Q: The target is an HPr domain-containing protein from Alphaproteobacteria: MSEQTATASAKIINKLGLHIRPSRHFSSLVRSWDAIVTVRNQDRMAAGDSQLDLLMLLANEGTVLEISATGPQAREAVDSLVKLIEDRFGERE

The starting nanobody, numbered sequentially like the target, is: QLQLVESGGGLVQAGGSMRLSCAASRNDDIFAMGWHRQAPGKQRELVAKIQLKSTRYADSVKGRFTISRDNTKNTVYLQMNSLKVEDTAVYYCAAVLSSTITRYWGQGTQVTVSS

A: Every structure and binding outcome here is a prediction from a modeled interface, not a measurement.

Q: Nanobody R56 forms a salt bridge with target D49 and lies against the like-charged target R31, while R103 pairs with target E3 and rests on I36. What does R56->Y + R103->Q do?

A: Computed binding goes down sharply, and the starting design stays. No reliable bound structure emerges. Removing two salt bridges is a plausible cause, though this variant cannot separate the two mutations.

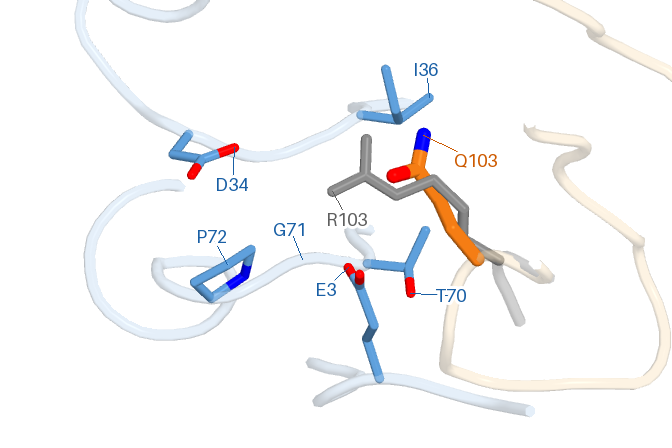
R103->Q is overlaid on the earlier design's pose near target E3, D34 and I36, with the old side chain gray, the new one orange and target residues blue. Dashes in these pictures mark polar contacts in a single prediction; a bond that most other predictions lack is treated as absent in the text.

Q: F31 in CDR1 sits against target T38 and M45, and T102 in CDR3 grazes target T70. How does F31->L + T102->Q fare?

A: Computed binding goes up, making this the best design so far. L31 keeps the contact with target M45, and Q102 lies against target T5. Leucine may fit more easily, or the longer glutamine may add useful contact, but neither is tested alone.

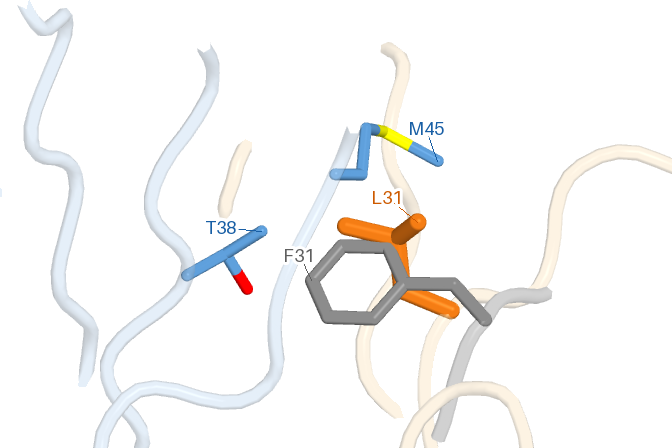
F31->L is shown beside target T38 and M45.

Q: In CDR2, L52 rests on target M45 and A46. What happens with L52->R?

A: It sends computed binding far down, and the nanobody has no dependable placement. A long, charged side chain probably suits this nonpolar stretch of strand poorly.

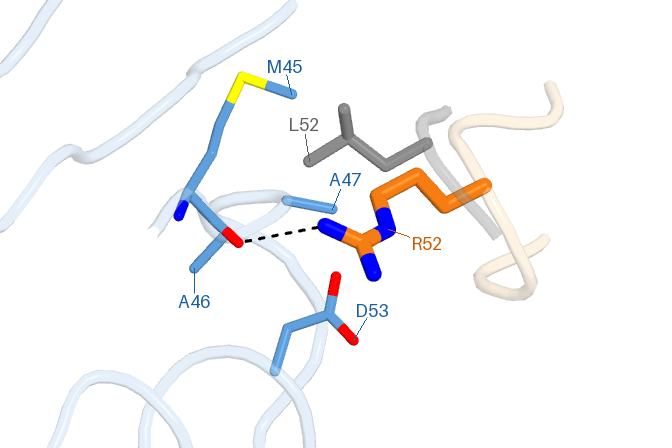
L52->R appears with target M45, A46, A47 and D53.

Q: Nearby, S54 hydrogen-bonds to target S50 and D53. What about changing it along with that leucine, in L52->I + S54->Q?

A: Computed binding goes down a long way, with no trustworthy structure to inspect. Isoleucine branches closer to the backbone and may fit target M45 less well, or glutamine may be too long to reproduce serine's hydrogen bonds.

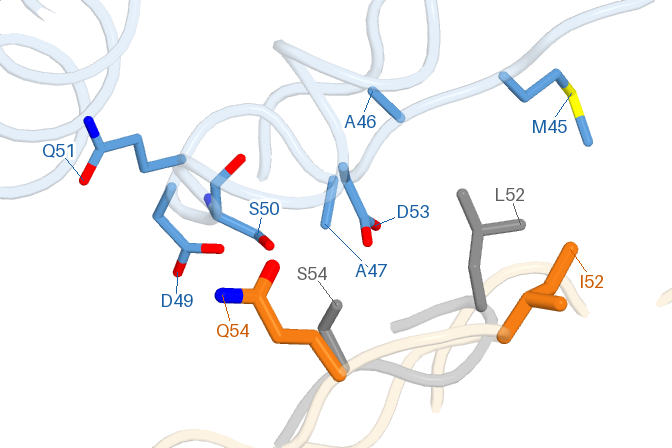
L52->I + S54->Q is overlaid on the earlier design's pose near target M45, A46, S50 and D53.

Q: R103 in CDR3 now forms salt bridges with target E3 and D34, touches I36 and makes a backbone hydrogen bond to T70. How does R103->H compare?

A: Computed binding drops steeply, and the bound arrangement is uncertain. Histidine is shorter than arginine and mostly neutral, so it likely cannot engage those acidic target residues in the same way.

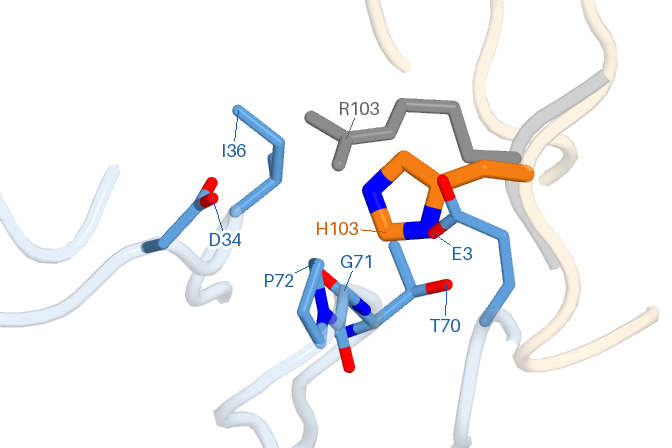
R103->H is placed on the earlier design's pose beside target E3, D34, I36 and T70.

Q: Nanobody Q51, in CDR2, hydrogen-bonds to target T38 and the backbone of V37, and touches A47. What comes of Q51->L?

A: Computed binding goes far down, and no convincing complex is predicted. Leucine's side chain cannot form hydrogen bonds, so it may cover polar groups on the target strand without giving them a partner.

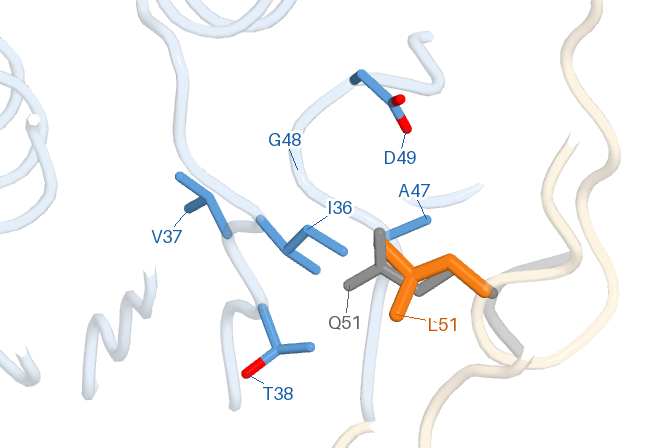
Q51->L is shown with target I36, V37, T38 and A47.

Q: T55, also in CDR2, has no consistent contact with the target. What does T55->I do?

A: With this mutation computed binding goes up, and I55 joins L31 and Q102 in the best design so far. It makes no consistent target contact either, so the contacts do not explain the gain. An effect on the loop's shape is possible.

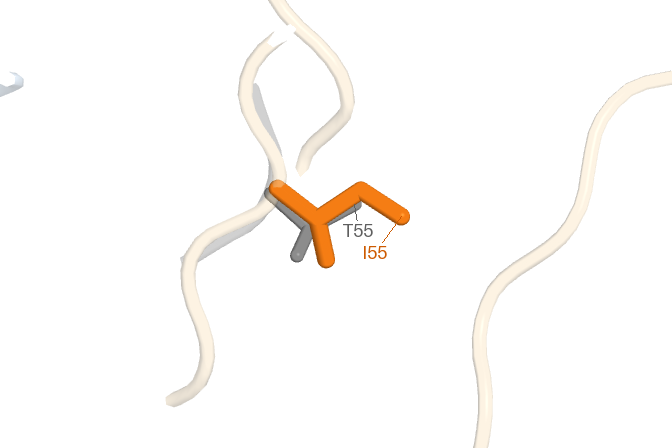
T55->I is shown with no target residue close enough to draw.

Q: L31 currently touches target T38 and M45. R103 has its salt bridge to target E3, its contact with I36 and its backbone bond to T70. How about L31->Q + R103->K?

A: Computed binding goes down. Q31 hydrogen-bonds to target T38 but leaves M45, and K103 only rests against target T70. Nanobody V96 also loses target I36, and I101 loses its backbone bond to target T5. Positive charge alone seems insufficient to keep arginine's contacts, though either mutation could contribute to the decline.

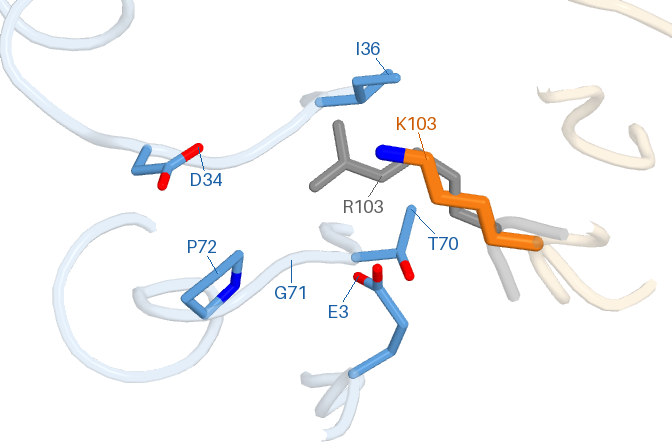
R103->K appears among target E3, D34, I36 and T70.

Q: I101 in CDR3 touches target T5 and S68 and makes backbone hydrogen bonds to T5 and T70. Nanobody Q51 still bonds to target V37 and T38. What is the result of Q51->L + I101->L?

A: The result is a large fall in computed binding. L51 lies against target I36, T38 and A47 but makes neither hydrogen bond. L101 loses target S68 and the bond to T5. Nanobody V96 and R103 both leave target I36, while framework W105 gains target M1. Since Q51->L also does badly alone, nonpolar contact seems a poor substitute for glutamine's bonds.

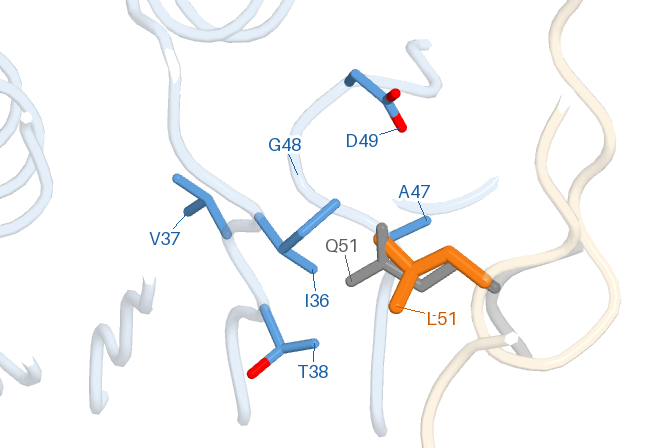
Q51->L is drawn beside target I36, V37, T38 and A47.

Q: With L31 resting on target T38 and M45, what does L31->Y change?

A: It takes computed binding down. Y31 touches and hydrogen-bonds to target T38 but loses M45, just as Q31 does. That shared pattern suggests a nonpolar side chain serves better here than an extra hydrogen bond.

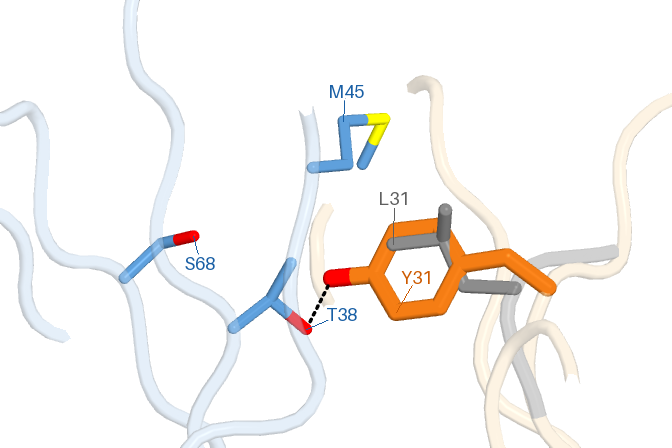
L31->Y is shown with target T38, M45 and S68.

Q: What about R103->V, at the arginine that contacts target E3, I36 and T70?

A: Computed binding goes down heavily, and the model settles on no clear pose. Valine could in principle suit target I36, but it is probably too short, and it has no charge to offer target E3.

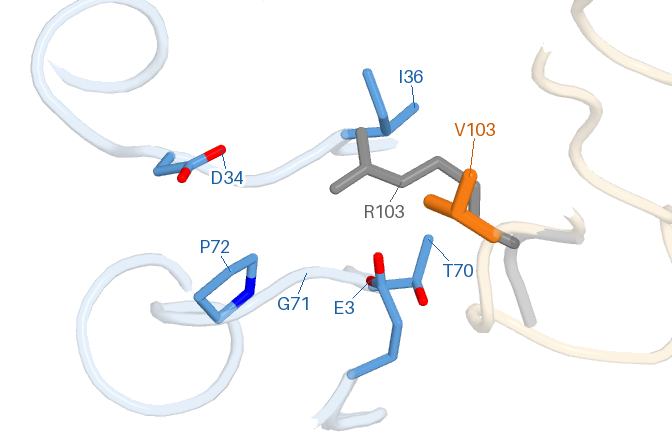
R103->V is overlaid on the earlier design's pose near target E3, I36 and T70.

Q: T100 in CDR3 only brushes target T5. How does T100->R do?

A: Computed binding goes down sharply. R100 finds no lasting partner on the target, and so small a change in contacts does not account for so large a loss. Threonine may help hold CDR3 in shape.

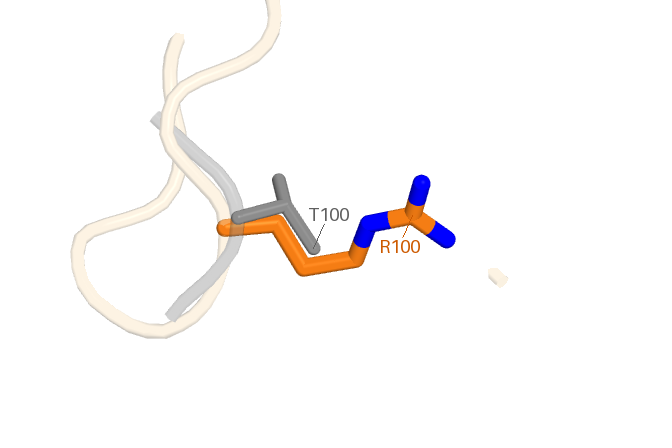
T100->R is shown with no target residue within drawing range.

Q: L31 touches target T38 and M45, and L52 touches target M45 and A46. What happens with L31->Y + L52->Y?

A: This pair drives computed binding far down and leaves the complex poorly defined. The loss exceeds that of L31->Y alone, which suggests that Y52 adds a penalty, perhaps because its ring is too bulky for the site.

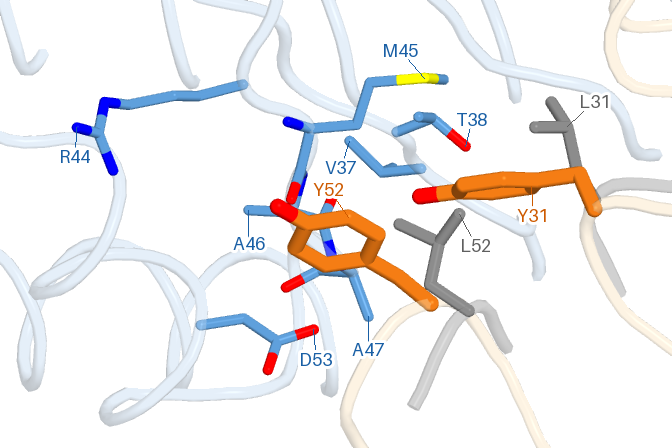
L31->Y + L52->Y is placed on the earlier design's pose beside target T38, M45 and A46.

Q: I101 contacts target T5, S68 and T70, while R103 contacts target E3, I36 and T70. How does I101->T + R103->Y compare?

A: Computed binding is far lower, with no reliable pose. Threonine offers less nonpolar surface and tyrosine cannot form a salt bridge, so either could be responsible.

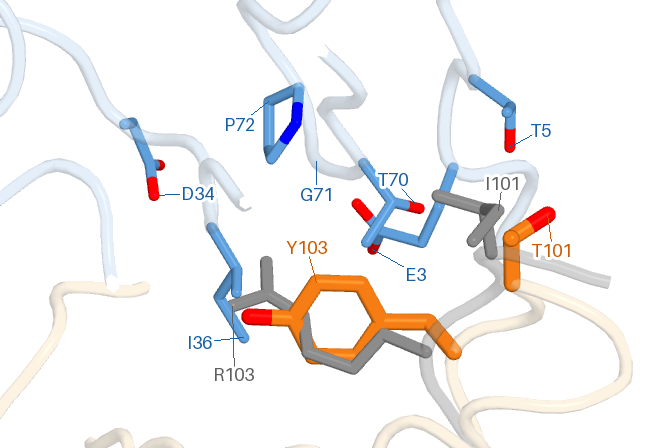
I101->T + R103->Y appears with target E3, T5, I36 and T70.

Q: And R103->Y alone, replacing the same arginine while keeping I101?

A: Computed binding again goes far down without a well-defined complex, so the tyrosine is enough to cause a large loss. Together with the histidine, valine and lysine variants, this points to a need for arginine's reach and its broad, charged tip.

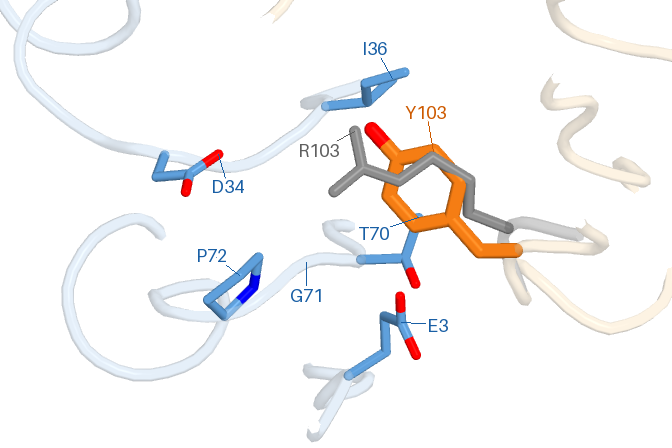
R103->Y is shown near target E3, D34, I36 and T70.

Q: V96 in CDR3 lies against target I36 and T70. I101 still touches target T5 and S68, with backbone bonds to T5 and T70. What does V96->Q + I101->F do?

A: Computed binding goes up, and both mutations enter the best design so far. Q96 keeps target I36 and adds a hydrogen bond to T70. F101 trades target T5 for T38, keeping S68 and the backbone bond to T70. Nanobody Q51 also gains contact with target I36. The larger side chains may cover these strands more fully, though the credit cannot be divided between them.

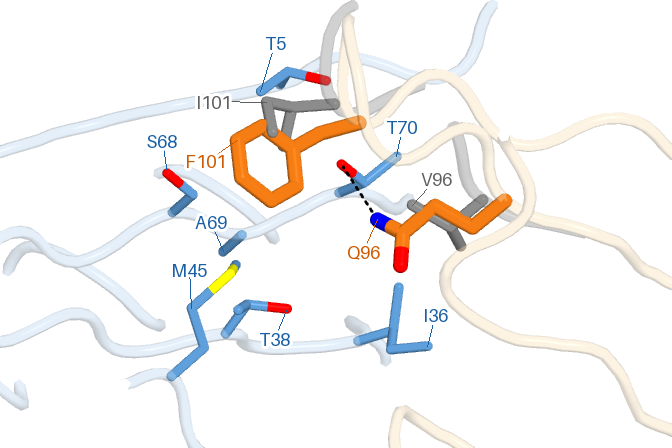
V96->Q + I101->F is shown with target T5, I36, T38, S68 and T70.

Q: Nanobody Q51 now touches target I36 and A47 and bonds to V37 and T38, while F101 lies on target T38 and S68. What about Q51->E + F101->Y?

A: Computed binding goes down steeply, and the new contacts cannot be assigned with confidence. Glutamate adds a charge and lacks glutamine's hydrogen-bond donor, which the target backbone may need. Tyrosine's hydroxyl could also be hard to accommodate.

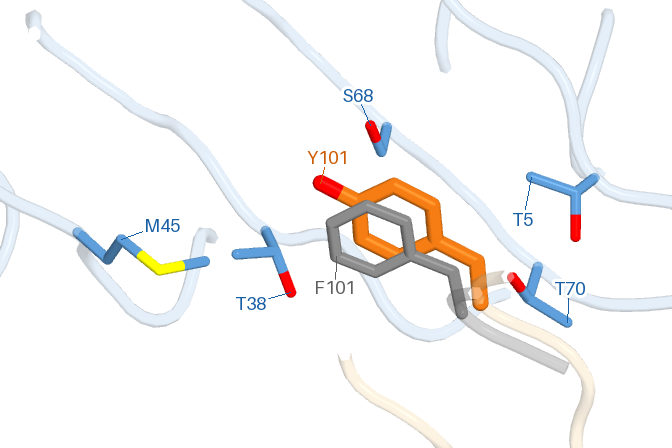
F101->Y is overlaid on the earlier design's pose near target T38, S68 and T70.

Q: T100 still just grazes target T5. How does T100->E fare?

A: Computed binding falls a long way, and no dependable structure emerges. The contacts offer little explanation. Because both charges do badly here, threonine's small, branched shape may be what matters.

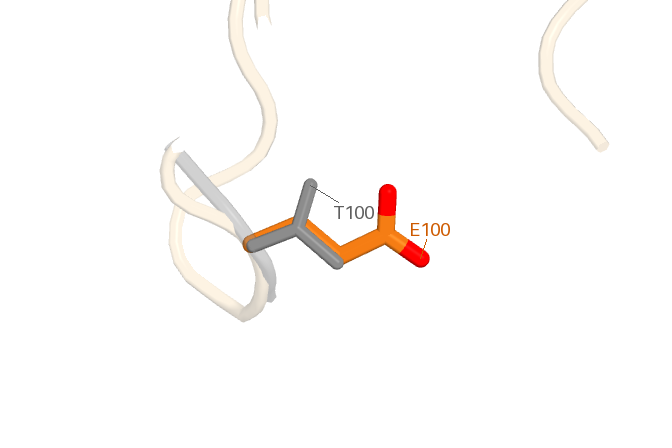
T100->E is shown with no target residue near enough to include.

Q: S54 now only skims target A47, S50 and D53, and R56 lies against the like-charged target R31. What comes of S54->Y + R56->L?

A: Computed binding goes down by a wide margin, leaving the pose uncertain. Any relief of charge repulsion is apparently outweighed. Tyrosine may crowd the space that serine occupies, or leucine may lose useful contact with target R31.

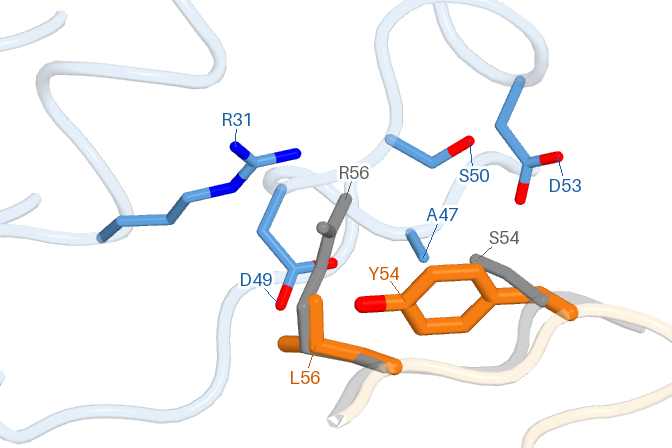
S54->Y + R56->L is placed on the earlier design's pose beside target R31, D49, S50 and D53.

Q: Which design comes out best overall?

A: It is the one carrying F31->L + T55->I + V96->Q + I101->F + T102->Q. Its computed binding is far above that of the start, and its interface is predicted with confidence.

Its sequence is: QLQLVESGGGLVQAGGSMRLSCAASRNDDILAMGWHRQAPGKQRELVAKIQLKSIRYADSVKGRFTISRDNTKNTVYLQMNSLKVEDTAVYYCAAQLSSTFQRYWGQGTQVTVSS

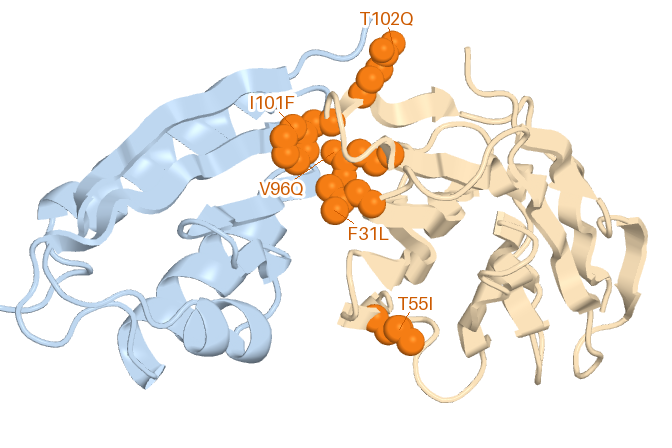
The whole final complex shows the target in pale blue and the nanobody in pale orange, with side chains that differ from the start as orange spheres.

Q: What does this target want from a binder?

A: The predictions favor a binder that covers the target's strands around I36, T38, M45 and T70 with a mix of nonpolar contact and well-placed hydrogen bonds. The clearest preferences on the nanobody are glutamine at 51, bonding to target V37 and T38, leucine at 52, against target M45 and A46, and arginine at 103, reaching both target I36 and E3. Nanobody K49 adds a salt bridge to target D49, and W105 a hydrogen bond to target E3, although neither is varied.

Around that core, the predictions favor nonpolar leucine at nanobody position 31, against target T38, and the combination of Q96 and F101, which spans target I36, T38, S68 and T70. Isoleucine at nanobody position 55 helps without steady contact, while Q102 is supported only together with L31.

They argue against replacing nanobody R103, removing the amide of Q51, putting charge or bulk at 52, placing polar groups at 31, or introducing either charge at 100. Nanobody S54 and R56 are safest kept, though they are changed only in paired variants.